# Reshaping a nanobody against a SnoaL-like enzyme

Let's begin with an aspartate. It sits on a target loop, with several side chains of our nanobody gathered around it. The target is a putative SnoaL-like aldol condensation-catalyzing enzyme from Bacteroidota.

Here is its sequence: MDNKIFITEGFKKIFGTAEFDEAFLRQLFDTSYIQHVDGKTMGLEEFIQHMKLLKERTQSIHVDFRSVITEGEIVFSNHVVEALMKDGSSSVIQVIAEFRINNGKVYYCDELTHLISGDAASRDLGSAH

And our starting nanobody: QVQLVETGGGLVQAGGSLRLSCAASGNISSINSMGWYRQAPGKQRELVAAILNDGRTNYADSVQGRFTISRDNAKNAVYLQMNSLTPEDTAVYFCNAVRYLFGNALYFTEYWGQGTQVTVSS

The predicted pose of the binder on its target:
């Protein structure tokens, strides 16, 4: 399978239903998986738990892949995530991500996020996010 | 870390009222929302009411018009005024707080209180 399609179709399956599918996540991501997000790190079990909580908190979520480029086992994506949370908060976020794939599984992701619109981290009037 | 302590639960007759309180302590300067969830026996935990740091509120359809969430920033506390209670409101009520990790709603940490029992008798 083309690694670009592997990534984009994987994301469509993850976010295309409201139900959380742990078995599919374990099929797609390697047991050694490491994710970096804006300089913070999580392993597979933390990532799976986060995805479970995200699904439980989310009213709706959509992912739009603007560009996806591959070289060997590396995939770079520029995608936009639009989310409405059940508590009424929302975010439209541009994500630049590097994925690394081996033996049909993602074992590495490094991403940077940029809020386009919606709710940001909480601050008083004297500070900004 | 953030600690959440609930008070105000108890037994009440149908049609009655209760006020739940949740006090937050610890590293609370960056909390983005606080709210109340409830879990009845054999059911999934569900959102009841939430208040965002800018004052916006959101309520479950089943409690709209009967419950009011409010925040006291001086006390770092969130309240749930529950009016016109029915037996279907019987549940353990949990205070919840959410901190965004990267400045957006997709990456977050949640904090939970121990829960307080609300029982509404007919």
């Amino acid at each position: 399978m083309d690694n670009k399609i592997f990534i984009t179709e994987g994301f469509k399956k993850i976010f295309g239903t409201a139900e959380f599918d742990e078995a599919f996540l374990r099929q797609l991501f390697d047991t050694s998986y490491i994710q970096h997000v804006d300089g913070k790190t999580m392993g597979l079990e933390e990532f799976i738990q986060h995805m479970k909580l995200l699904k439980e908190r989310t009213q709706s979520i959509h992912v739009d892949f603007r560009s996806v480029i591959t070289e060997g086992e590396i995939v770079f994506s520029n995608h936009v995530v639009e989310a409405l949370m059940k508590d009424g908060s929302s975010s439209v976020i541009q994500v630049i991500a590097e994925f690394r794939i081996n033996n049909g599984k993602v074992y590495y992701c490094d991403e940077l996020t940029h809020l386009i619109s919606g709710d940001a981290a909480s601050r008083d009037l004297g500070s900004a996010h | 870390q953030v600690q959440l302590v609930e008070t105000g639960g108890g037994l009440v007759q149908a049609g009655g009222s209760l006020r739940l309180s949740c006090a937050a302590s610890g590293n609370i300067s960056s909390i983005n929302s606080m709210g109340w969830y409830r879990q009845a026996p054999g059911k999934q935990r569900e959102l009841v009411a939430a208040i965002l740091n800018d004052g916006r509120t959101n309520y479950a359809d089943s409690v709209q018009g009967r419950f009011t969430i409010s925040r006291d920033n001086a006390k770092n506390a969130v309240y749930l005024q529950m009016n016109s209670l029915t037996p279907e409101d019987t549940a353990v009520y949990f205070c919840n707080a959410v901190r965004y990790l990267f400045g957006n709603a997709l990456y977050f940490t949640e904090y939970w209180g121990q829960g307080t029992q609300v029982t509404v008798s007919s």

Every structure and binding outcome here is computed, not measured. Numbering runs sequentially along each chain, with no antibody scheme.

That aspartate is target Asp87, met by the binder's CDR1 and CDR2 loops. CDR3 reaches the target strand carrying Ser91 and the helix running from His50 to Arg57. This starting design is our current lead.

## Gly103Thr and Ala105Phe

In this mutant, predicted binding is greatly diminished. In CDR3, Ala105 rests against target Met85 and makes a backbone hydrogen bond to target Ser91. Phenylalanine covers more surface but loses that bond, while Thr103, like glycine, only grazes the target. Either replacement could be responsible.

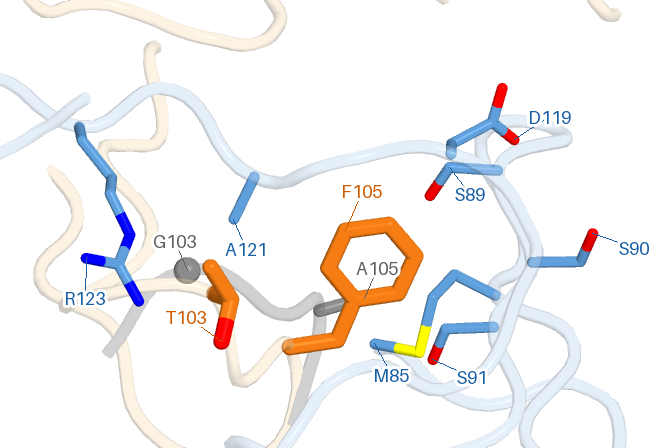
Ala105Phe and Gly103Thr, old side chains gray and new orange, with target residues including Met85 and Ser91 in blue. Only one of the repeated predictions is pictured each time, with dashes for its possible hydrogen bonds; a bond that most other predictions lack is treated as absent in the text.

## Ser30Gly, Ile31Leu, Asn32His and Gly103Ile

With these replacements, the binder is predicted to hold the target much less firmly. In CDR1, Asn32 hydrogen-bonds to the backbone of target Ala120; histidine leans on target Asp119 instead. Binder Ala105 also loses its contacts, perhaps because Ile103 disturbs CDR3.

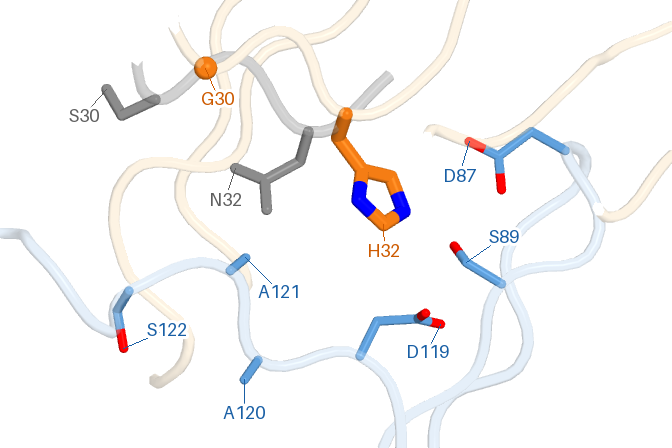
Asn32His and Ser30Gly with target Asp119, Ala120 and Ser122.

## Asn58Gly and Phe108Tyr

What this pair does to predicted binding is reduce it sharply. In the current lead, CDR2's Asn58 hydrogen-bonds to the backbone of target Lys86, and CDR3's Phe108 lies along the target helix. The mutant cannot be placed reliably, so we have no new contacts to compare.

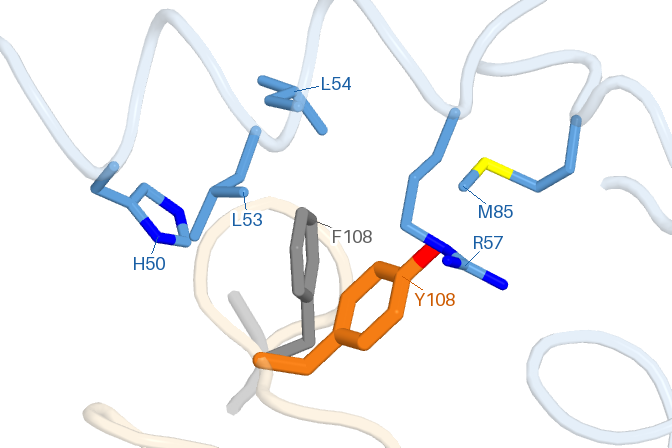
Phe108Tyr with target His50, Leu53, Leu54 and Arg57.

## Ile31Leu and Ala105Val

Given these replacements, the mutant is expected to surpass the current lead in binding. Val105 keeps the backbone bond to target Ser91 and extends its packing from target Met85 to Ser89, Ser90 and Ser91. Binder position 31 makes no lasting contact either way, so valine's compact branch is the likelier contributor. We carry both forward.

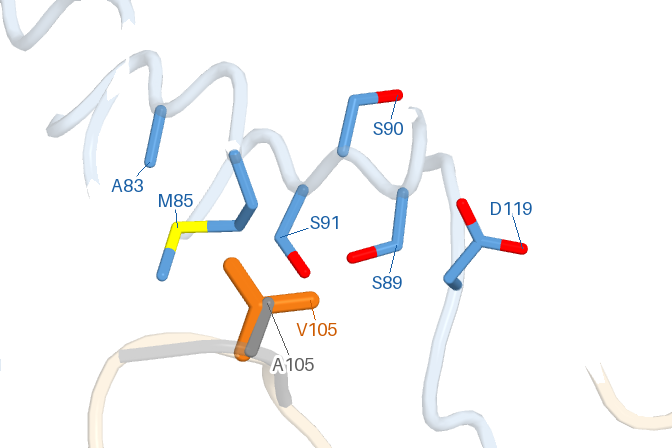
Ala105Val with target Met85, Ser89, Ser90 and Ser91.

## Leu52Asn, Asn104Tyr, Tyr107Arg and Phe108Gln

This mutant, modelled with the target, seems a much weaker binder, and its placement is uncertain. It gives up the aromatic rings of binder Tyr107 and Phe108, which both meet target His50. Polar substitutes plausibly suit the nearby valine and leucines of the target poorly.

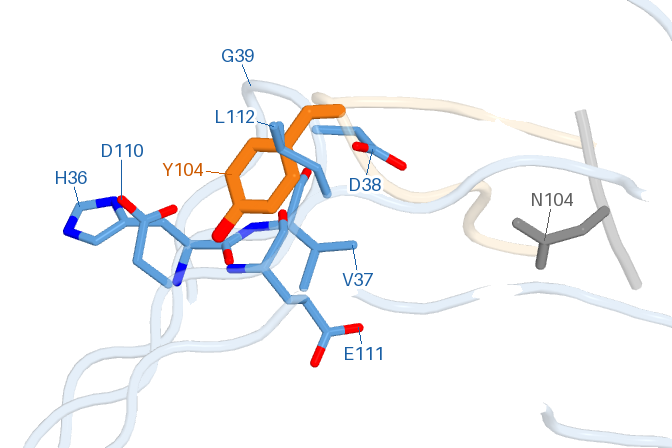
Asn104Tyr laid onto the earlier design's pose, with target Val37, Asp38 and Glu111.

## Phe102Tyr and Phe108Leu

Here, computed binding is greatly diminished. The binder shifts, and its residue 102 leaves target Val37, Asp38 and Lys40 for Leu125. Binder Leu108 still reaches target Leu53 and Arg57 but misses His50 and Leu54, suggesting that it is too small to span the helix face.

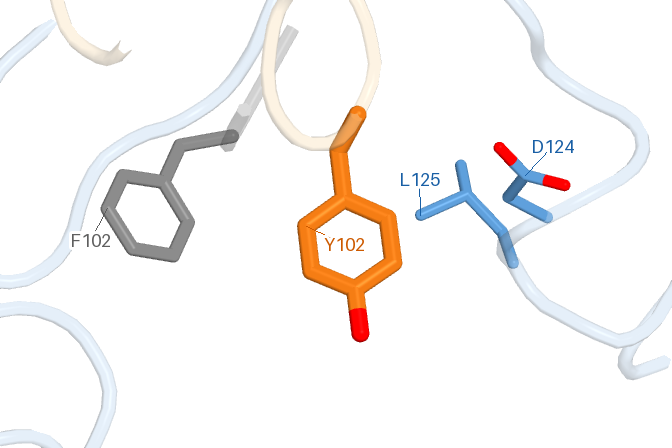
Phe102Tyr with target Asp124 and Leu125, the old binder laid onto the new pose.

## Asn58Arg and Leu101His

With this pair, the modelled binder holds the target less firmly. Arginine near target Asp87 sounds attractive, but Arg58 forms no salt bridge and loses asparagine's bond to the target Lys86 backbone. Framework Arg45 also loses its salt bridge to target Glu56. Binder position 101 has little contact to lose.

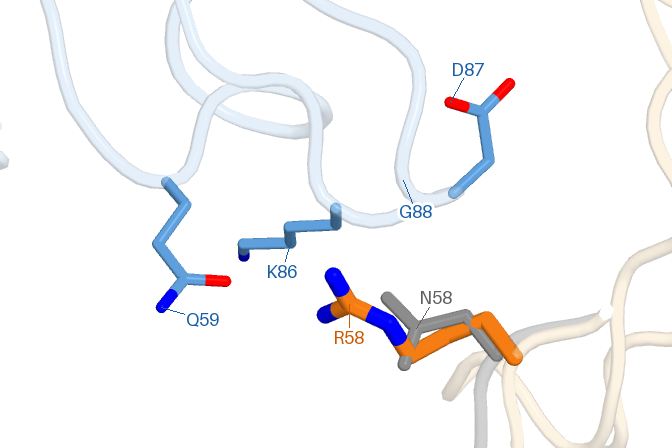
Asn58Arg with target Lys86, Asp87 and Gly88.

## Ser33Gly, Leu52Ile, Asn58Tyr and Asn104Asp

The predicted effect on binding is a steep reduction, and no dependable complex emerges. Binder Ser33, Leu52 and Asn58 all touch target Asp87, the serine through a hydrogen bond. Changing them together may dismantle the aspartate's cradle.

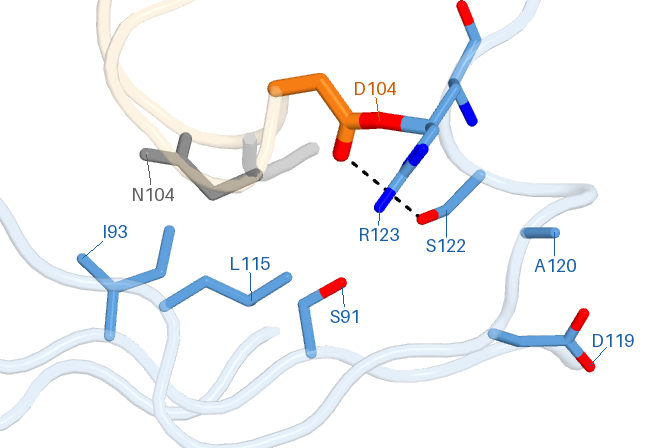
Asn104Asp with target Ser91, Ile93 and Leu115.

## Asn96Ser, Val105Leu and Phe108Pro

Given these replacements, binding is expected to fall far short of the current lead's. Leu105 packs much as valine does but, like phenylalanine earlier, loses the backbone bond to target Ser91. Pro108 gains a backbone bond to target His50 while giving up the ring's packing against His50 and Arg57.

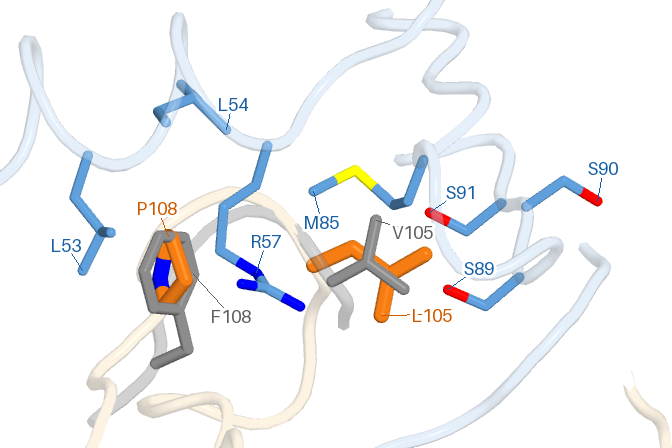
Val105Leu and Phe108Pro with target Leu53, Arg57, Met85 and Ser91.

## Leu101Ile, Phe102Asn, Leu106Gln and Glu110Asp

Modelled in complex, this CDR3 mutant seems a stronger binder. Gln106 keeps the backbone bond to target His50, and the shorter Asp110 keeps the salt bridge to target Arg57. Ile101 stays peripheral, Asn102 sheds phenylalanine's packing, and binder Tyr100 settles against target Met85. Such mixed changes don't clearly explain the gain. This becomes the current lead.

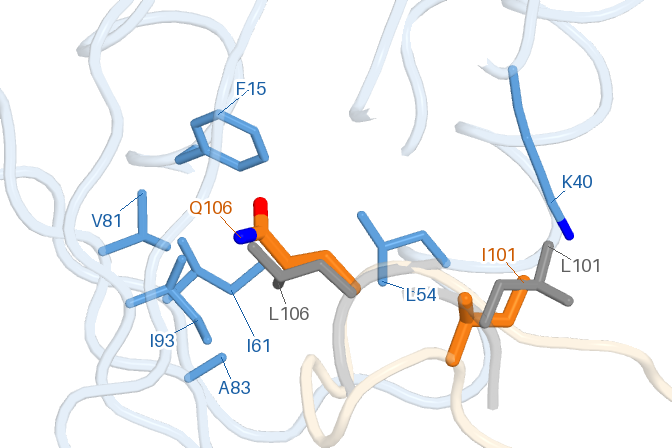
Leu106Gln and Leu101Ile with target Lys40, Leu54, Val81 and Ile93.

## Asn32Pro, Ala50Thr, Tyr107Gly and Asp110Trp

In this mutant, predicted binding drops steeply, leaving no trustworthy placement. Gly107 removes the ring lying against target Val37 and His50, and Trp110 removes the charge paired with target Arg57. Thr50 may also crowd target Asp87.

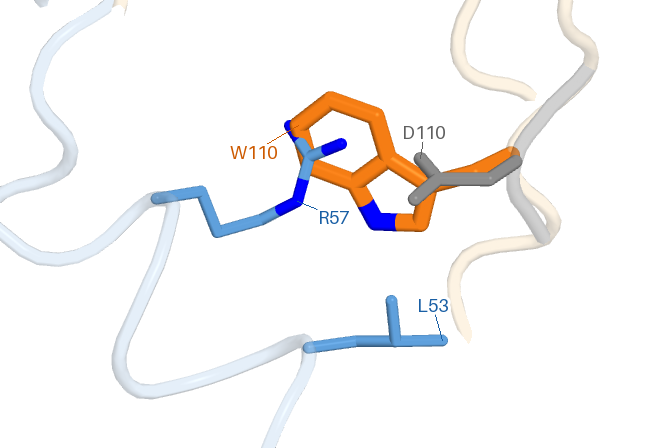
Asp110Trp laid onto the earlier design's pose, with target Leu53 and Arg57.

## Gly103Tyr and Gln106Val

With these replacements, the binder is predicted to hold on less firmly. Yet Tyr103 adds hydrogen bonds to target Ser91 and Arg123, and Val106 keeps its backbone bond while trading target Val81 for Leu54. The contacts leave this loss unexplained.

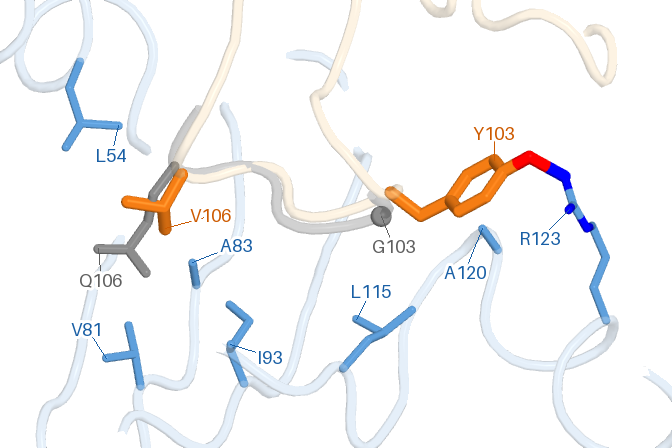
Gly103Tyr and Gln106Val with target Leu54, Val81 and Arg123.

## Ser33Lys and Gln106Met

What this pair does to computed binding is reduce it. Locally, both look appealing: Lys33 swaps a hydrogen bond for a salt bridge with target Asp87, and Met106 reaches a hydrophobic pocket including target Phe15, Leu54 and Ile61. But framework contacts with target Glu56 and Lys86 disappear, which may outweigh those gains.

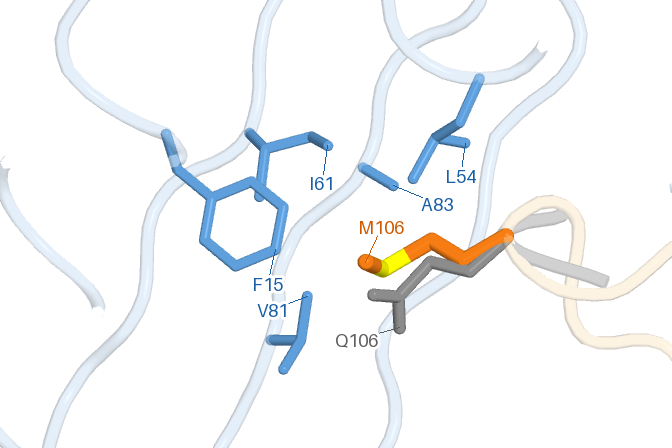
Gln106Met with target Phe15, Leu54, Ile61, Val81 and Ala83.

## Leu52Gly, Arg99Lys, Asn102Phe and Gly103Arg

This mutant is expected to trail the current lead badly in binding, and it finds no convincing position. Gly52 strips away the side chain covering target Asp87 and Gly88, while Arg103 puts bulk and charge where CDR3 has neither. We can't separate the effects.

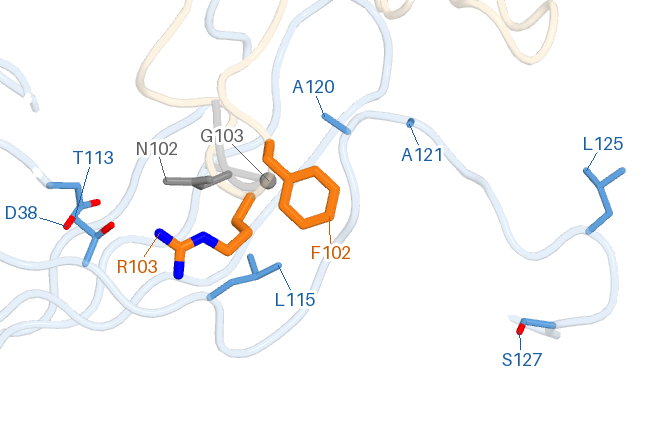
Gly103Arg and Asn102Phe with target Asp38, Leu115 and Ala121.

## Leu52Lys and Tyr100Ser

Modelled with the target, this mutant seems a far weaker binder. Lys52 only brushes the target's Asp87 loop, without a salt bridge. Ser100 loses tyrosine's hydrogen bond to Asp87 and its packing against target Met85 and Ser89, probably for lack of reach.

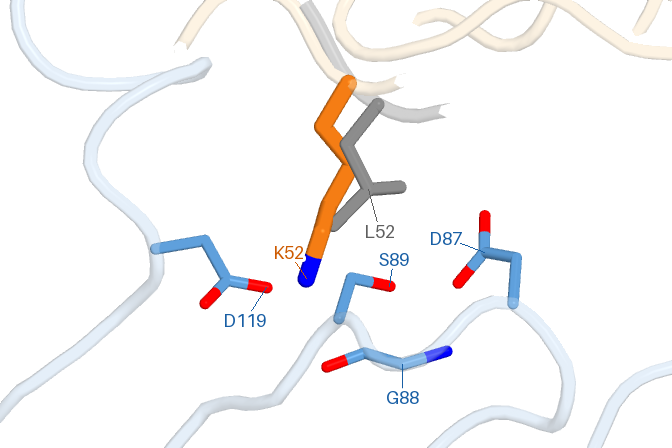
Leu52Lys with target Asp87, Gly88, Ser89 and Asp119.

## Met34Leu, Val105Thr and Phe108Trp

Here, predicted binding is enhanced. Thr105 has valine's shape, keeps the backbone bond to target Ser91, and adds a hydrogen bond to it through its hydroxyl. Trp108 lays a larger ring on the same helix residues, while CDR1's position 34 stays off the interface. No replacement can take sole credit, and we carry them all forward.

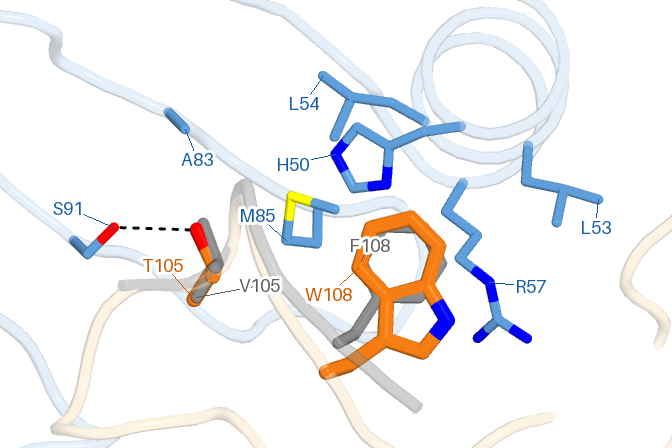
Val105Thr and Phe108Trp with target His50, Arg57, Met85 and Ser91.

## Asn32Leu and Ala50Glu

With this pair, the binder's predicted grip is much looser, and its position is unresolved. Asn32 hardly meets the target in the current lead, but CDR2's Ala50 sits against target Asp87. Glutamate there would plausibly bring both crowding and charge repulsion.

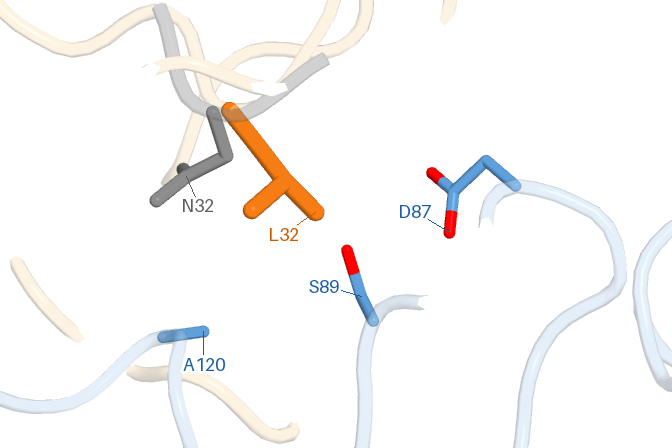
Asn32Leu laid onto the earlier design's pose, with target Asp87, Ser89 and Ala120.

## Ala50Asp, Asn96Ser and Gly103Arg

What these replacements do to predicted binding is cut it severely. Without a reliable complex, we can only infer why: Asp50 would put like charge beside target Asp87, and Arg103 may disturb a loop shape that glycine permits.

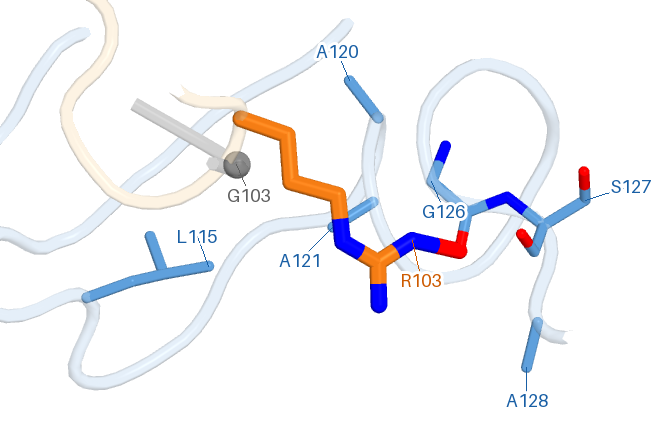
Gly103Arg with target Leu115, Ala120 and Ala121.

## What this target wants

The best design overall carries Ile31Leu, Met34Leu, Leu101Ile, Phe102Asn, Ala105Thr, Leu106Gln, Phe108Trp and Glu110Asp. It is predicted to bind far better than the start, with a confidently modelled interface.

Here is its sequence: QVQLVETGGGLVQAGGSLRLSCAASGNISSLNSLGWYRQAPGKQRELVAAILNDGRTNYADSVQGRFTISRDNAKNAVYLQMNSLTPEDTAVYFCNAVRYINGNTQYWTDYWGQGTQVTVSS

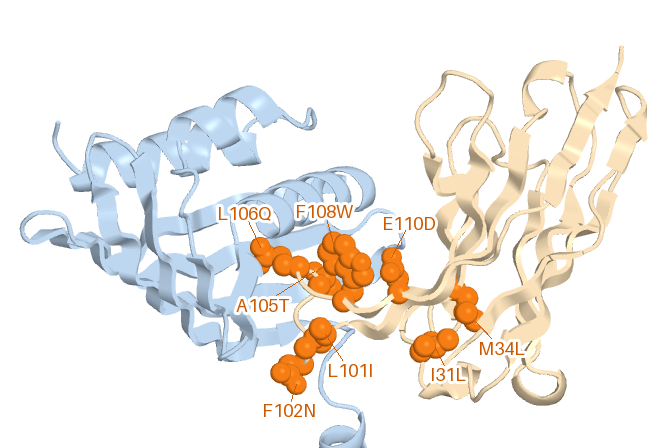
The whole final complex, target pale blue and binder pale orange, with side chains that differ from the start as orange spheres.

So we return to target Asp87. The predictions favor an uncharged cradle for it: hydrogen bonds from binder Ser33 and Tyr100, with packing from Leu52, Asn58 and a small Ala50. Salt bridges lie elsewhere, pairing binder Arg45, Arg56 and Asp110 with target Glu56, Asp119 and Arg57, respectively.

At the target strand, they favor a small beta-branched residue, threonine or valine, at binder position 105, with the backbone bond to target Ser91 intact. At the helix, they favor binder Tyr107, phenylalanine or tryptophan at 108, and Gln106 bonding through its backbone to target His50.

They argue against acids at binder position 50, leucine or phenylalanine at 105, replacing Gly103, and removing the aromatic rings at 100, 107 or 108. Each of those changes comes with other replacements, so the warnings are inferences. And extra local contacts need not improve predicted binding: always check what the rest of the interface gives up.